Designing a minibinder for an Enterobacter hormaechei fimbrial protein

The target is a fimbrial protein from Enterobacter hormaechei.

Target sequence: ATQKETTRTPFQISVEGCPDSVKTVAVLFDGNKDANDNTLLGLNSSVDSDGNTATGVAVKLYESDRNTQIKIGDISQSIDLAEGEDSKTLNFYANYNATTDVVSTGEADADAKFLMVYN

Starting minibinder: VLRLADDDAPLTRRWIYLSGDVELEDDDIDEMRVERDDDGNVTIYVRFEGDDTWFAIRYSKIPLPADDN

The predicted pose of the binder on its target:
Amino acid sequence: ATQKETTRTPFQISVEGCPDSVKTVAVLFDGNKDANDNTLLGLNSSVDSDGNTATGVAVKLYESDRNTQIKIGDISQSIDLAEGEDSKTLNFYANYNATTDVVSTGEADADAKFLMVYN
Amino acid sequence: VLRLADDDAPLTRRWIYLSGDVELEDDDIDEMRVERDDDGNVTIYVRFEGDDTWFAIRYSKIPLPADDN
Repeated sequence: ATQKETTRTPFQISVEGCPDSVKTVAVLFDGNKDANDNTLLGLNSSVDSDGNTATGVAVKLYESDRNTQIKIGDISQSIDLAEGEDSKTLNFYANYNATTDVVSTGEADADAKFLMVYN
Repeated sequence: VLRLADDDAPLTRRWIYLSGDVELEDDDIDEMRVERDDDGNVTIYVRFEGDDTWFAIRYSKIPLPADDN
């Protein structure tokens, strides 16, 4: 596998109105995993299209530092809520990463599931 | 040296669709609603048992570039 990747793009999940009993929040990301690298999110081959899904590429997720991978199936770093704080923006990044030496052209939609985890 | 997305932008459609859920203890949720729009924005509203305030989770679909270099 090469070191080929696209630009790491920020995205956010925000929470508002958290009750005082919630001390931390985190996100568990899940979804279909890439066949070549099971830490990465596989592309969606079931999208309504002509069926031309790209091969040899998958989606990689990162923590807010834009560097630390969040493996699919793993929970992100927890974010503390300060006493009296009821909202947070959770910052993440995503991009495409090559999983084989040859990437084919095609559609590159992906479906990610996430579970908001409170503690 | 191989490059993933170069002159021909070989990836198309490039959206990450998020589907959210909340894992809470059984007696924590009194009511839940999900609002979605056609632009890919989603809000999950949750009201915890014993609490009069609505808790919200907001997210949207993610457009990823094929190449920005």

Every structure and binding effect described here comes from computation rather than experiment.

Problem: What do the binder mutations L2A, R3Q, A56F and L64K do together?

Solution: Predicted binding is greatly reduced, with no reliable placement on the target. In the parent sequence, loop residue Leu64 rests against target Thr9, Ala94, Asn95 and Tyr96, and Leu2 against target Asp101. Putting a charge on the former, partly nonpolar patch may be costly, though the other mutations could also be responsible.

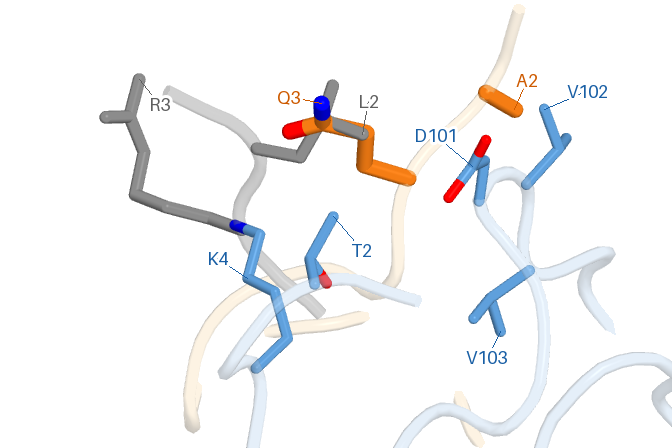
L2A and R3Q with target Lys4, Asp101 and Val103, showing old side chains in gray, new ones in orange and the target in blue. These views use one predicted model apiece and draw its polar contacts as dashes; the description keeps to bonds found in a majority of the models.

Problem: How does the binder fare with E23K, D51E, Y59R and P63Y?

Solution: It ranks far lower, and its position becomes uncertain. Binder Glu23 had paired its backbone with target Met116, while Asp51 and Pro63 only grazed the target. Tyr59, on the binder's fourth strand, had leaned on target Phe114, an oily surface that plausibly suits a ring better than a charged arginine.

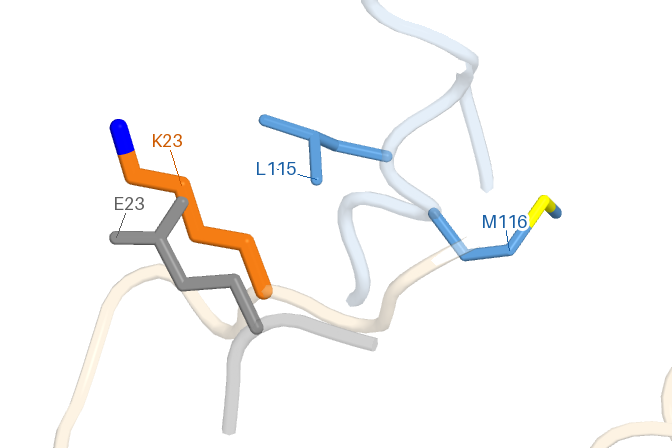
E23K with target Leu115 and Met116.

Problem: The next step combines R3Y, L11I, T12N and L64Y, all in loops. What happens?

Solution: These mutations are predicted to weaken binding sharply, leaving no dependable complex. Binder Leu11 and Leu64 both originally touch target Tyr96, and Thr12 hydrogen-bonds to the target backbone from Gly106 to Ala108. Altering their shapes may spoil a close fit.

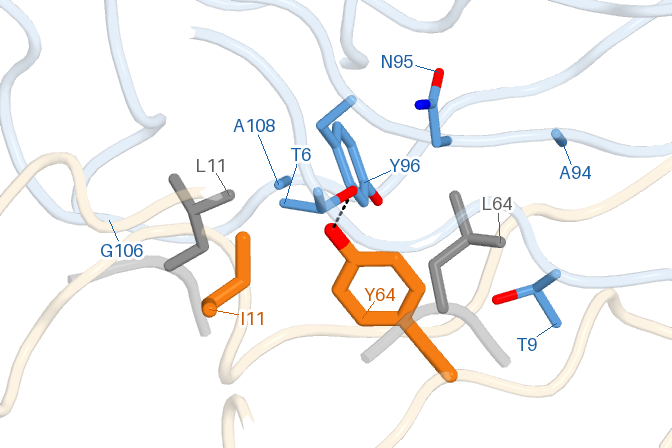
L64Y and L11I with target Thr9, Tyr96 and Ala108.

Problem: What follows from L4R, L11S and L24K?

Solution: Predicted binding is heavily reduced, and the binder finds no clear seat. In the parent sequence, Leu4 touches target Tyr96 and Val103 among others, Leu11 covers target Tyr96 and Ala108, and Leu24 meets target Tyr118. Serine may be too small and polar to replace Leu11, but its effect is not isolated.

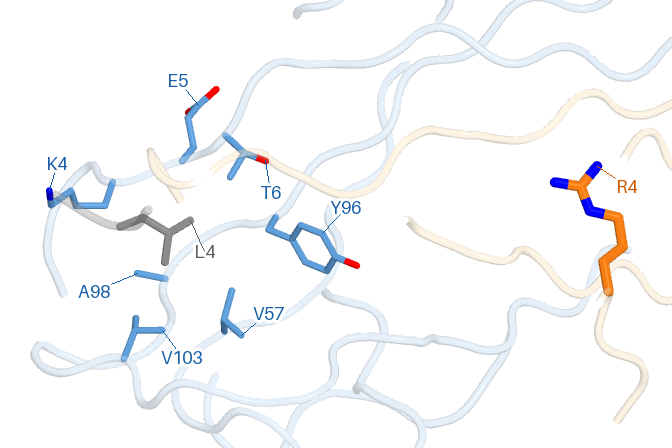
L4R with target Lys4, Tyr96 and Val103.

Problem: How do L2W, L11I, L18Y and V22Y compare with the parent sequence?

Solution: The variant ranks much lower, without a trustworthy binding arrangement. On the binder's first strand, Leu18 had nestled against target Phe11 and Phe114, and Val22 against target Tyr118. Bulkier tyrosines might crowd these rings, although the Leu2 and Leu11 contacts are also at stake.

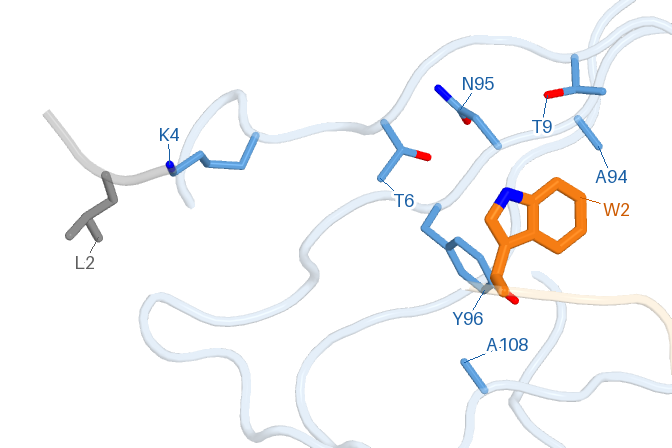
L2W with target Lys4, Thr6 and Tyr96.

Problem: What is the effect of the strand mutations L18Q, S19A, A56S and R58L?

Solution: They are predicted to diminish binding severely, and no firm placement emerges. Binder Ser19 and Ala56 had bonded through their backbones, which the replacements could in principle still do. Likelier costs are a polar glutamine beside target Phe11 and Phe114, and the loss of binder Arg58's salt bridge to target Glu16.

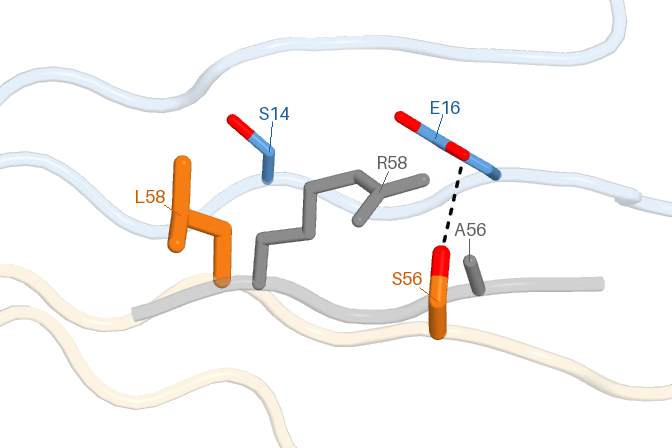
R58L and A56S with target Ser14 and Glu16.

Problem: Where do R3N, F48E and Y59K leave the design?

Solution: It ranks far lower, with its docking unresolved. Binder Arg3 had no stable partner, but Phe48, on the third strand, had touched target Pro19, and Tyr59 had touched target Phe114. Swapping aromatic rings for charges probably suits these nonpolar spots poorly.

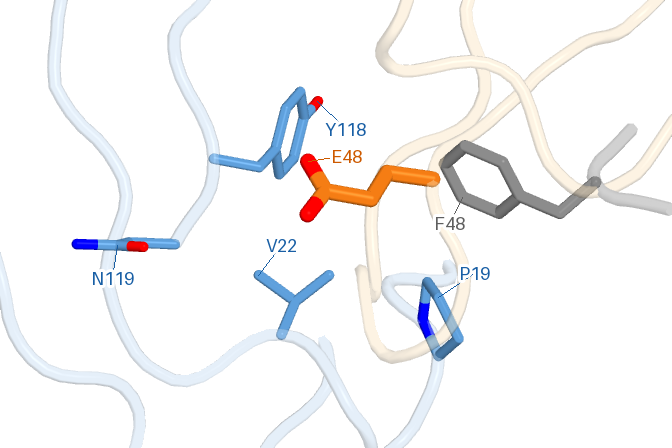
F48E with target Pro19, Val22 and Tyr118.

Problem: What happens when one loop takes L11K, T12N and R13N?

Solution: Predicted binding is greatly reduced, and the complex is poorly defined. This binder loop had combined Leu11's packing on target Tyr96, Thr12's hydrogen bonds and Arg13's salt bridge to target Asp109. Disturbing all of these at once may release it.

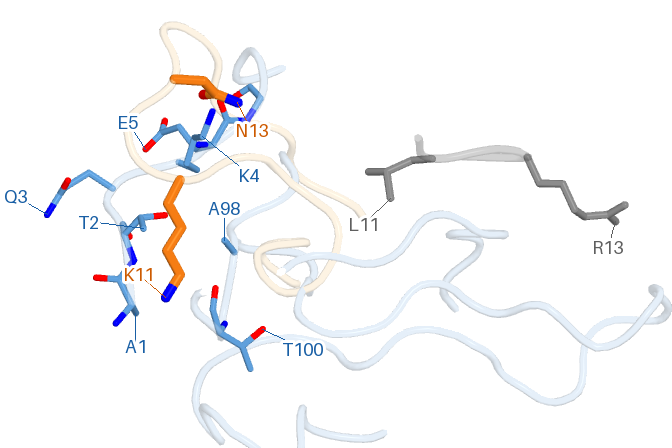
L11K and R13N with target Lys4, Glu5 and Thr6.

Problem: How do L2F, V22S and F48P affect the binder?

Solution: The combination is predicted to weaken binding substantially. Binder Phe2 keeps target Asp101 and adds Lys4, Ala98 and Thr100. However, binder Ser22 only brushes target Tyr118, and Pro48 hardly reaches target Pro19, where their predecessors made solid contact. Binder Leu18 also loses target Phe11. The lost nonpolar packing seems to outweigh the gains.

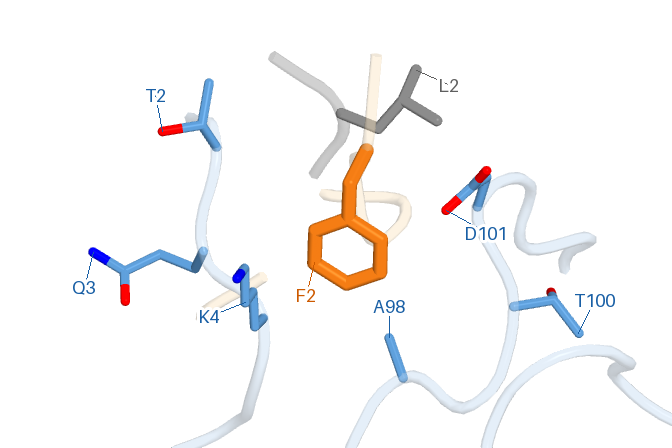
L2F with target Lys4, Ala98, Thr100 and Asp101.

Problem: What comes of L4F, P10D, L11M and R14M?

Solution: This variant ranks far lower and has no convincing placement. Binder Leu4, Leu11 and Arg14 had all gathered around target Tyr96, while Pro10 sat on target Thr105 and bonded to Gly106. Since proline restricts the backbone, replacing it may loosen this loop.

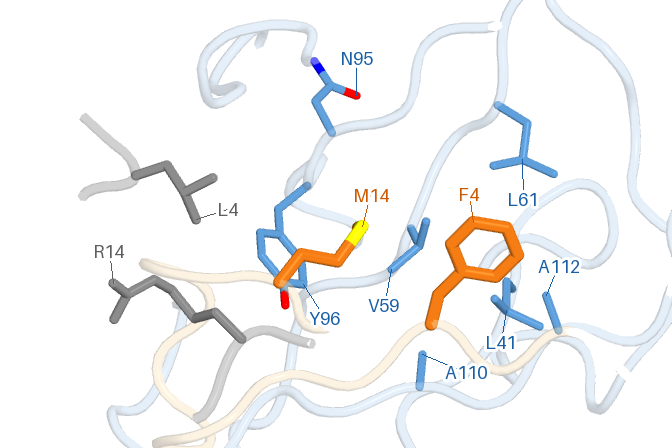
L4F and R14M with target Leu41, Tyr96 and Ala110.

Problem: What about L4I, P10M and R14L?

Solution: Predicted binding is sharply reduced, and where the binder sits is unclear. As in the previous step, it gives up Pro10 and Arg14, which had packed against target Thr105 and Tyr96 respectively. Either could matter, as greasy replacements need not reproduce their shapes.

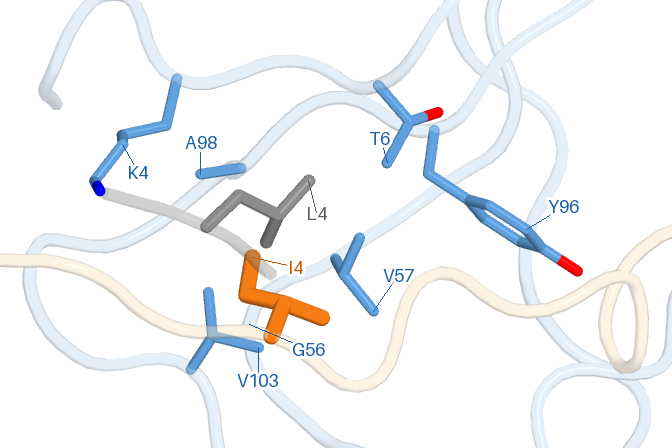
L4I with target Lys4, Tyr96 and Val103.

Problem: How does the design respond to R3A, L4E, W15Y and A66G?

Solution: Predicted binding is essentially unchanged, so the starting design remains the parent sequence. Binder Glu4 loses all of Leu4's steady contacts, suggesting that they are dispensable. Tyr15 keeps Trp15's backbone hydrogen bonds with target Asp109 and Ala110. Binder positions 3 and 66 contribute little contact before or after.

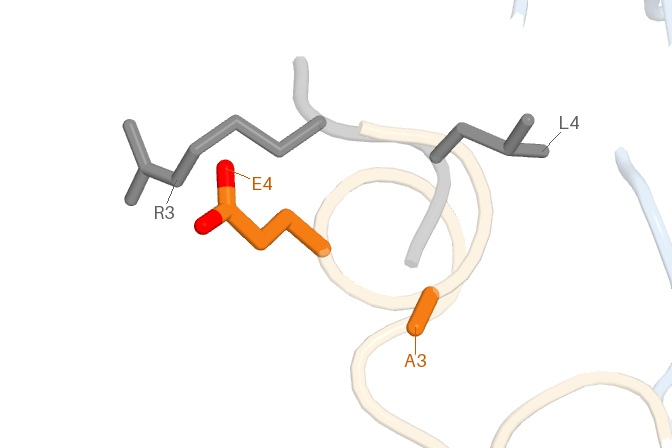
L4E and R3A, with no target residue near enough to draw.

Problem: What do P10D, R13W, F48Y and Y59V bring?

Solution: They are predicted to diminish binding greatly, with no reliable complex. Tryptophan cannot make binder Arg13's salt bridge to target Asp109, and valine has less reach than Tyr59 toward target Phe114. The binder's Pro10 and Phe48 contacts are altered too, so the cause is ambiguous.

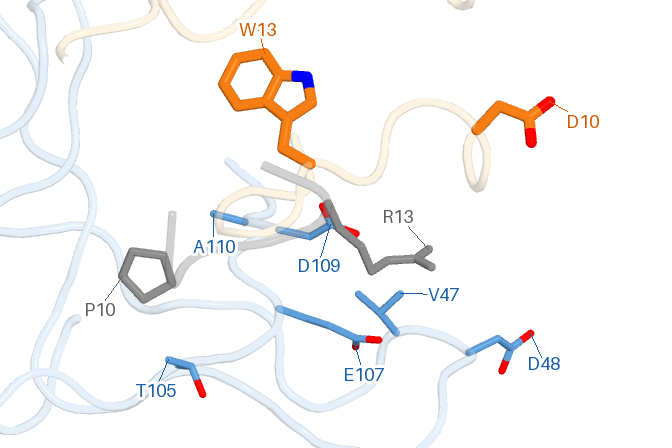
R13W and P10D with target Thr105, Glu107 and Asp109.

Problem: What is the result of P10V, I16L and A56V?

Solution: The variant ranks much lower, and it sits differently on the target. Binder Val10 loses proline's hold on target Thr105 and Gly106, and Leu16 meets target Phe114 where Ile16 met Val59. Binder Val56 keeps the backbone bond to target Glu16. Even modest changes among nonpolar residues can apparently shift the fit.

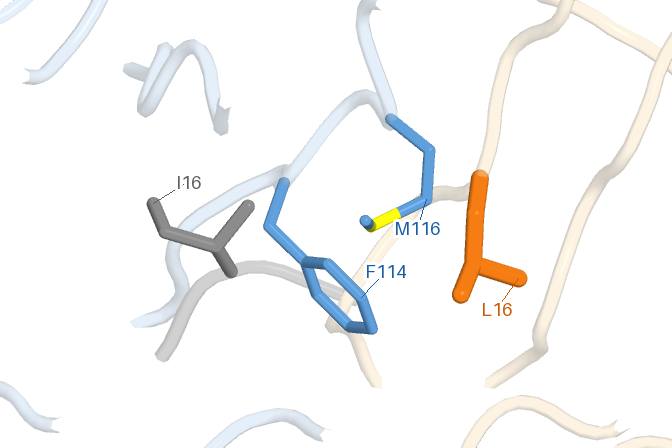
I16L with target Phe114 and Met116.

Problem: How do L4F, E23R and F55Q perform?

Solution: Predicted binding is improved, and this becomes the parent sequence. Binder Phe4 leaves target Tyr96 and lies along Val103, Ser104 and Thr105. Nearby, binder Val1 gains a backbone bond to target Glu5, and Leu2 adds packing on target Glu5 and Thr6. On the fourth strand, Gln55 gives up Phe55's contacts with target Val15 and Cys18, but still touches Gly17 and now hydrogen-bonds to Tyr118.

Binder Arg23 only skims target Leu115 and Met116, and Phe48 loses target Pro19. The reseated N-terminus and the new polar bond may outweigh those losses. L4F also appeared in a much lower-ranked variant, so its companions seem to matter.

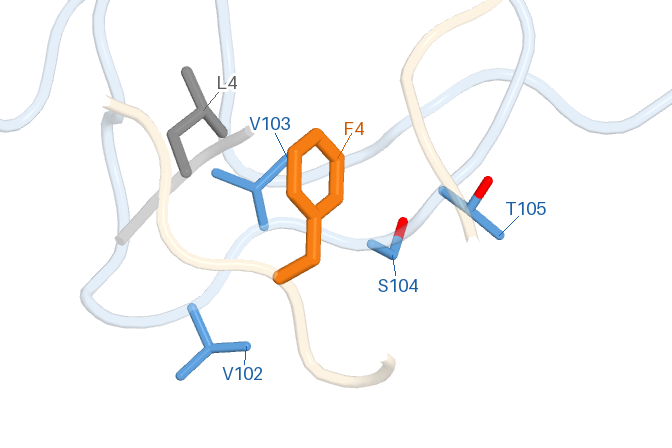
L4F with target Val103, Ser104 and Thr105.

Problem: What do W15Y, L24R, T53K and Q55S do to this parent sequence?

Solution: They are predicted to strengthen binding, and all are carried forward. Binder Thr53 had no steady contact, whereas Lys53 reaches from its loop to touch target Gly17, bond to the Cys18 backbone and form a salt bridge with Asp86. Binder Arg24 keeps leucine's packing on target Tyr118, adds Pro19 and hydrogen-bonds to Ser21. Ser55 trades glutamine's contact with target Tyr118 for a bond to the Gly17 backbone, and Tyr15 preserves Trp15's backbone bonds.

Binder Arg23 now pairs its backbone with target Met116 and Tyr118, and Phe48 regains target Pro19. Long side chains that both pack and donate hydrogen bonds plausibly suit this region, though no single mutation can be credited.

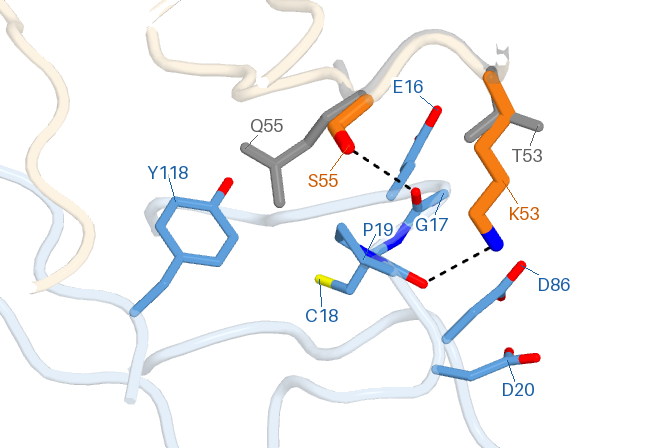
Q55S and T53K with target Gly17, Cys18, Asp86 and Tyr118.

Problem: How do Y15E, S19T and I62V change things?

Solution: Predicted binding is about the same, and the parent sequence is kept. Binder Glu15 loses the hydrogen bond to target Asp109 but retains backbone pairing with Ala110. Thr19 pairs with target Ala112 and Phe114 as serine did, and Val62, like isoleucine, touches target Phe11. Keeping most contacts probably explains the tolerance.

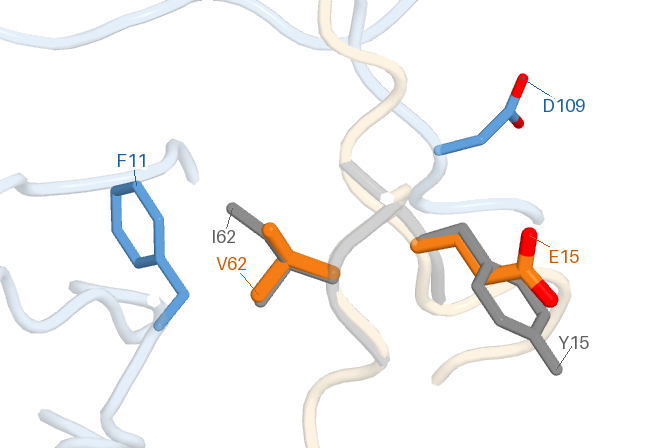
Y15E and I62V with target Phe11 and Asp109.

The best design overall is the one from step 16. It ranks higher than the start, has a confidently modelled interface, and carries L4F, W15Y, E23R, L24R, T53K and F55S.

Final sequence: VLRFADDDAPLTRRYIYLSGDVRREDDDIDEMRVERDDDGNVTIYVRFEGDDKWSAIRYSKIPLPADDN

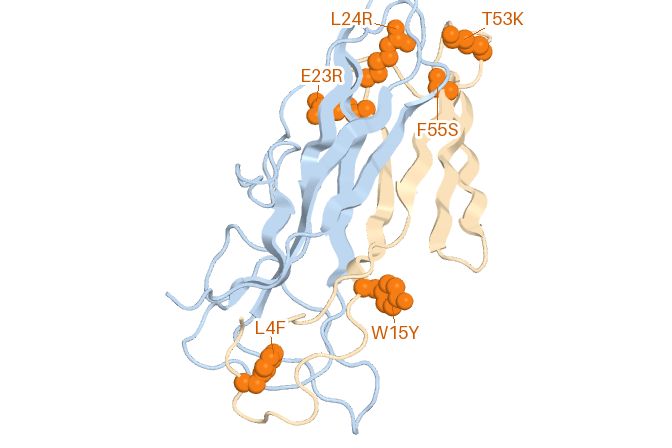
The final complex, with the target in pale blue, the binder in pale orange and side chains that differ from the start as orange spheres.

The predictions favor a binder that pairs backbones with the target, its first strand running along target Ala110 to Tyr118 and its fourth along target Ser14 to Glu16. Binder positions 15 and 19 work through the backbone and accept some variety. Nonpolar and aromatic side chains fill in between: Ile16 against target Val59, Leu18, Ile57 and Tyr59 against target Phe114, isoleucine or valine at 62 against target Phe11, and Val22 and Phe48 against target Tyr118. Binder Leu11 and Leu64 cover target Tyr96.

Around the edges, the predictions favor positive side chains facing target acids, with Arg13 near Glu107 and Asp109, Lys53 at Asp86, and Arg58 at Glu16. The best design also has arginine at 24 and a small polar residue at 55 to hydrogen-bond with the target loop from Gly17 to Ser21, and phenylalanine at 4 against target Val103.

Avoid putting charged or polar residues into the nonpolar contacts at binder positions 11, 18, 22, 48, 59 and 64, and be wary of reshaping the loop from Pro10 to Arg14. Every variant that did either ranked far lower, although each carried several mutations, so these cautions are inferences about the individual positions.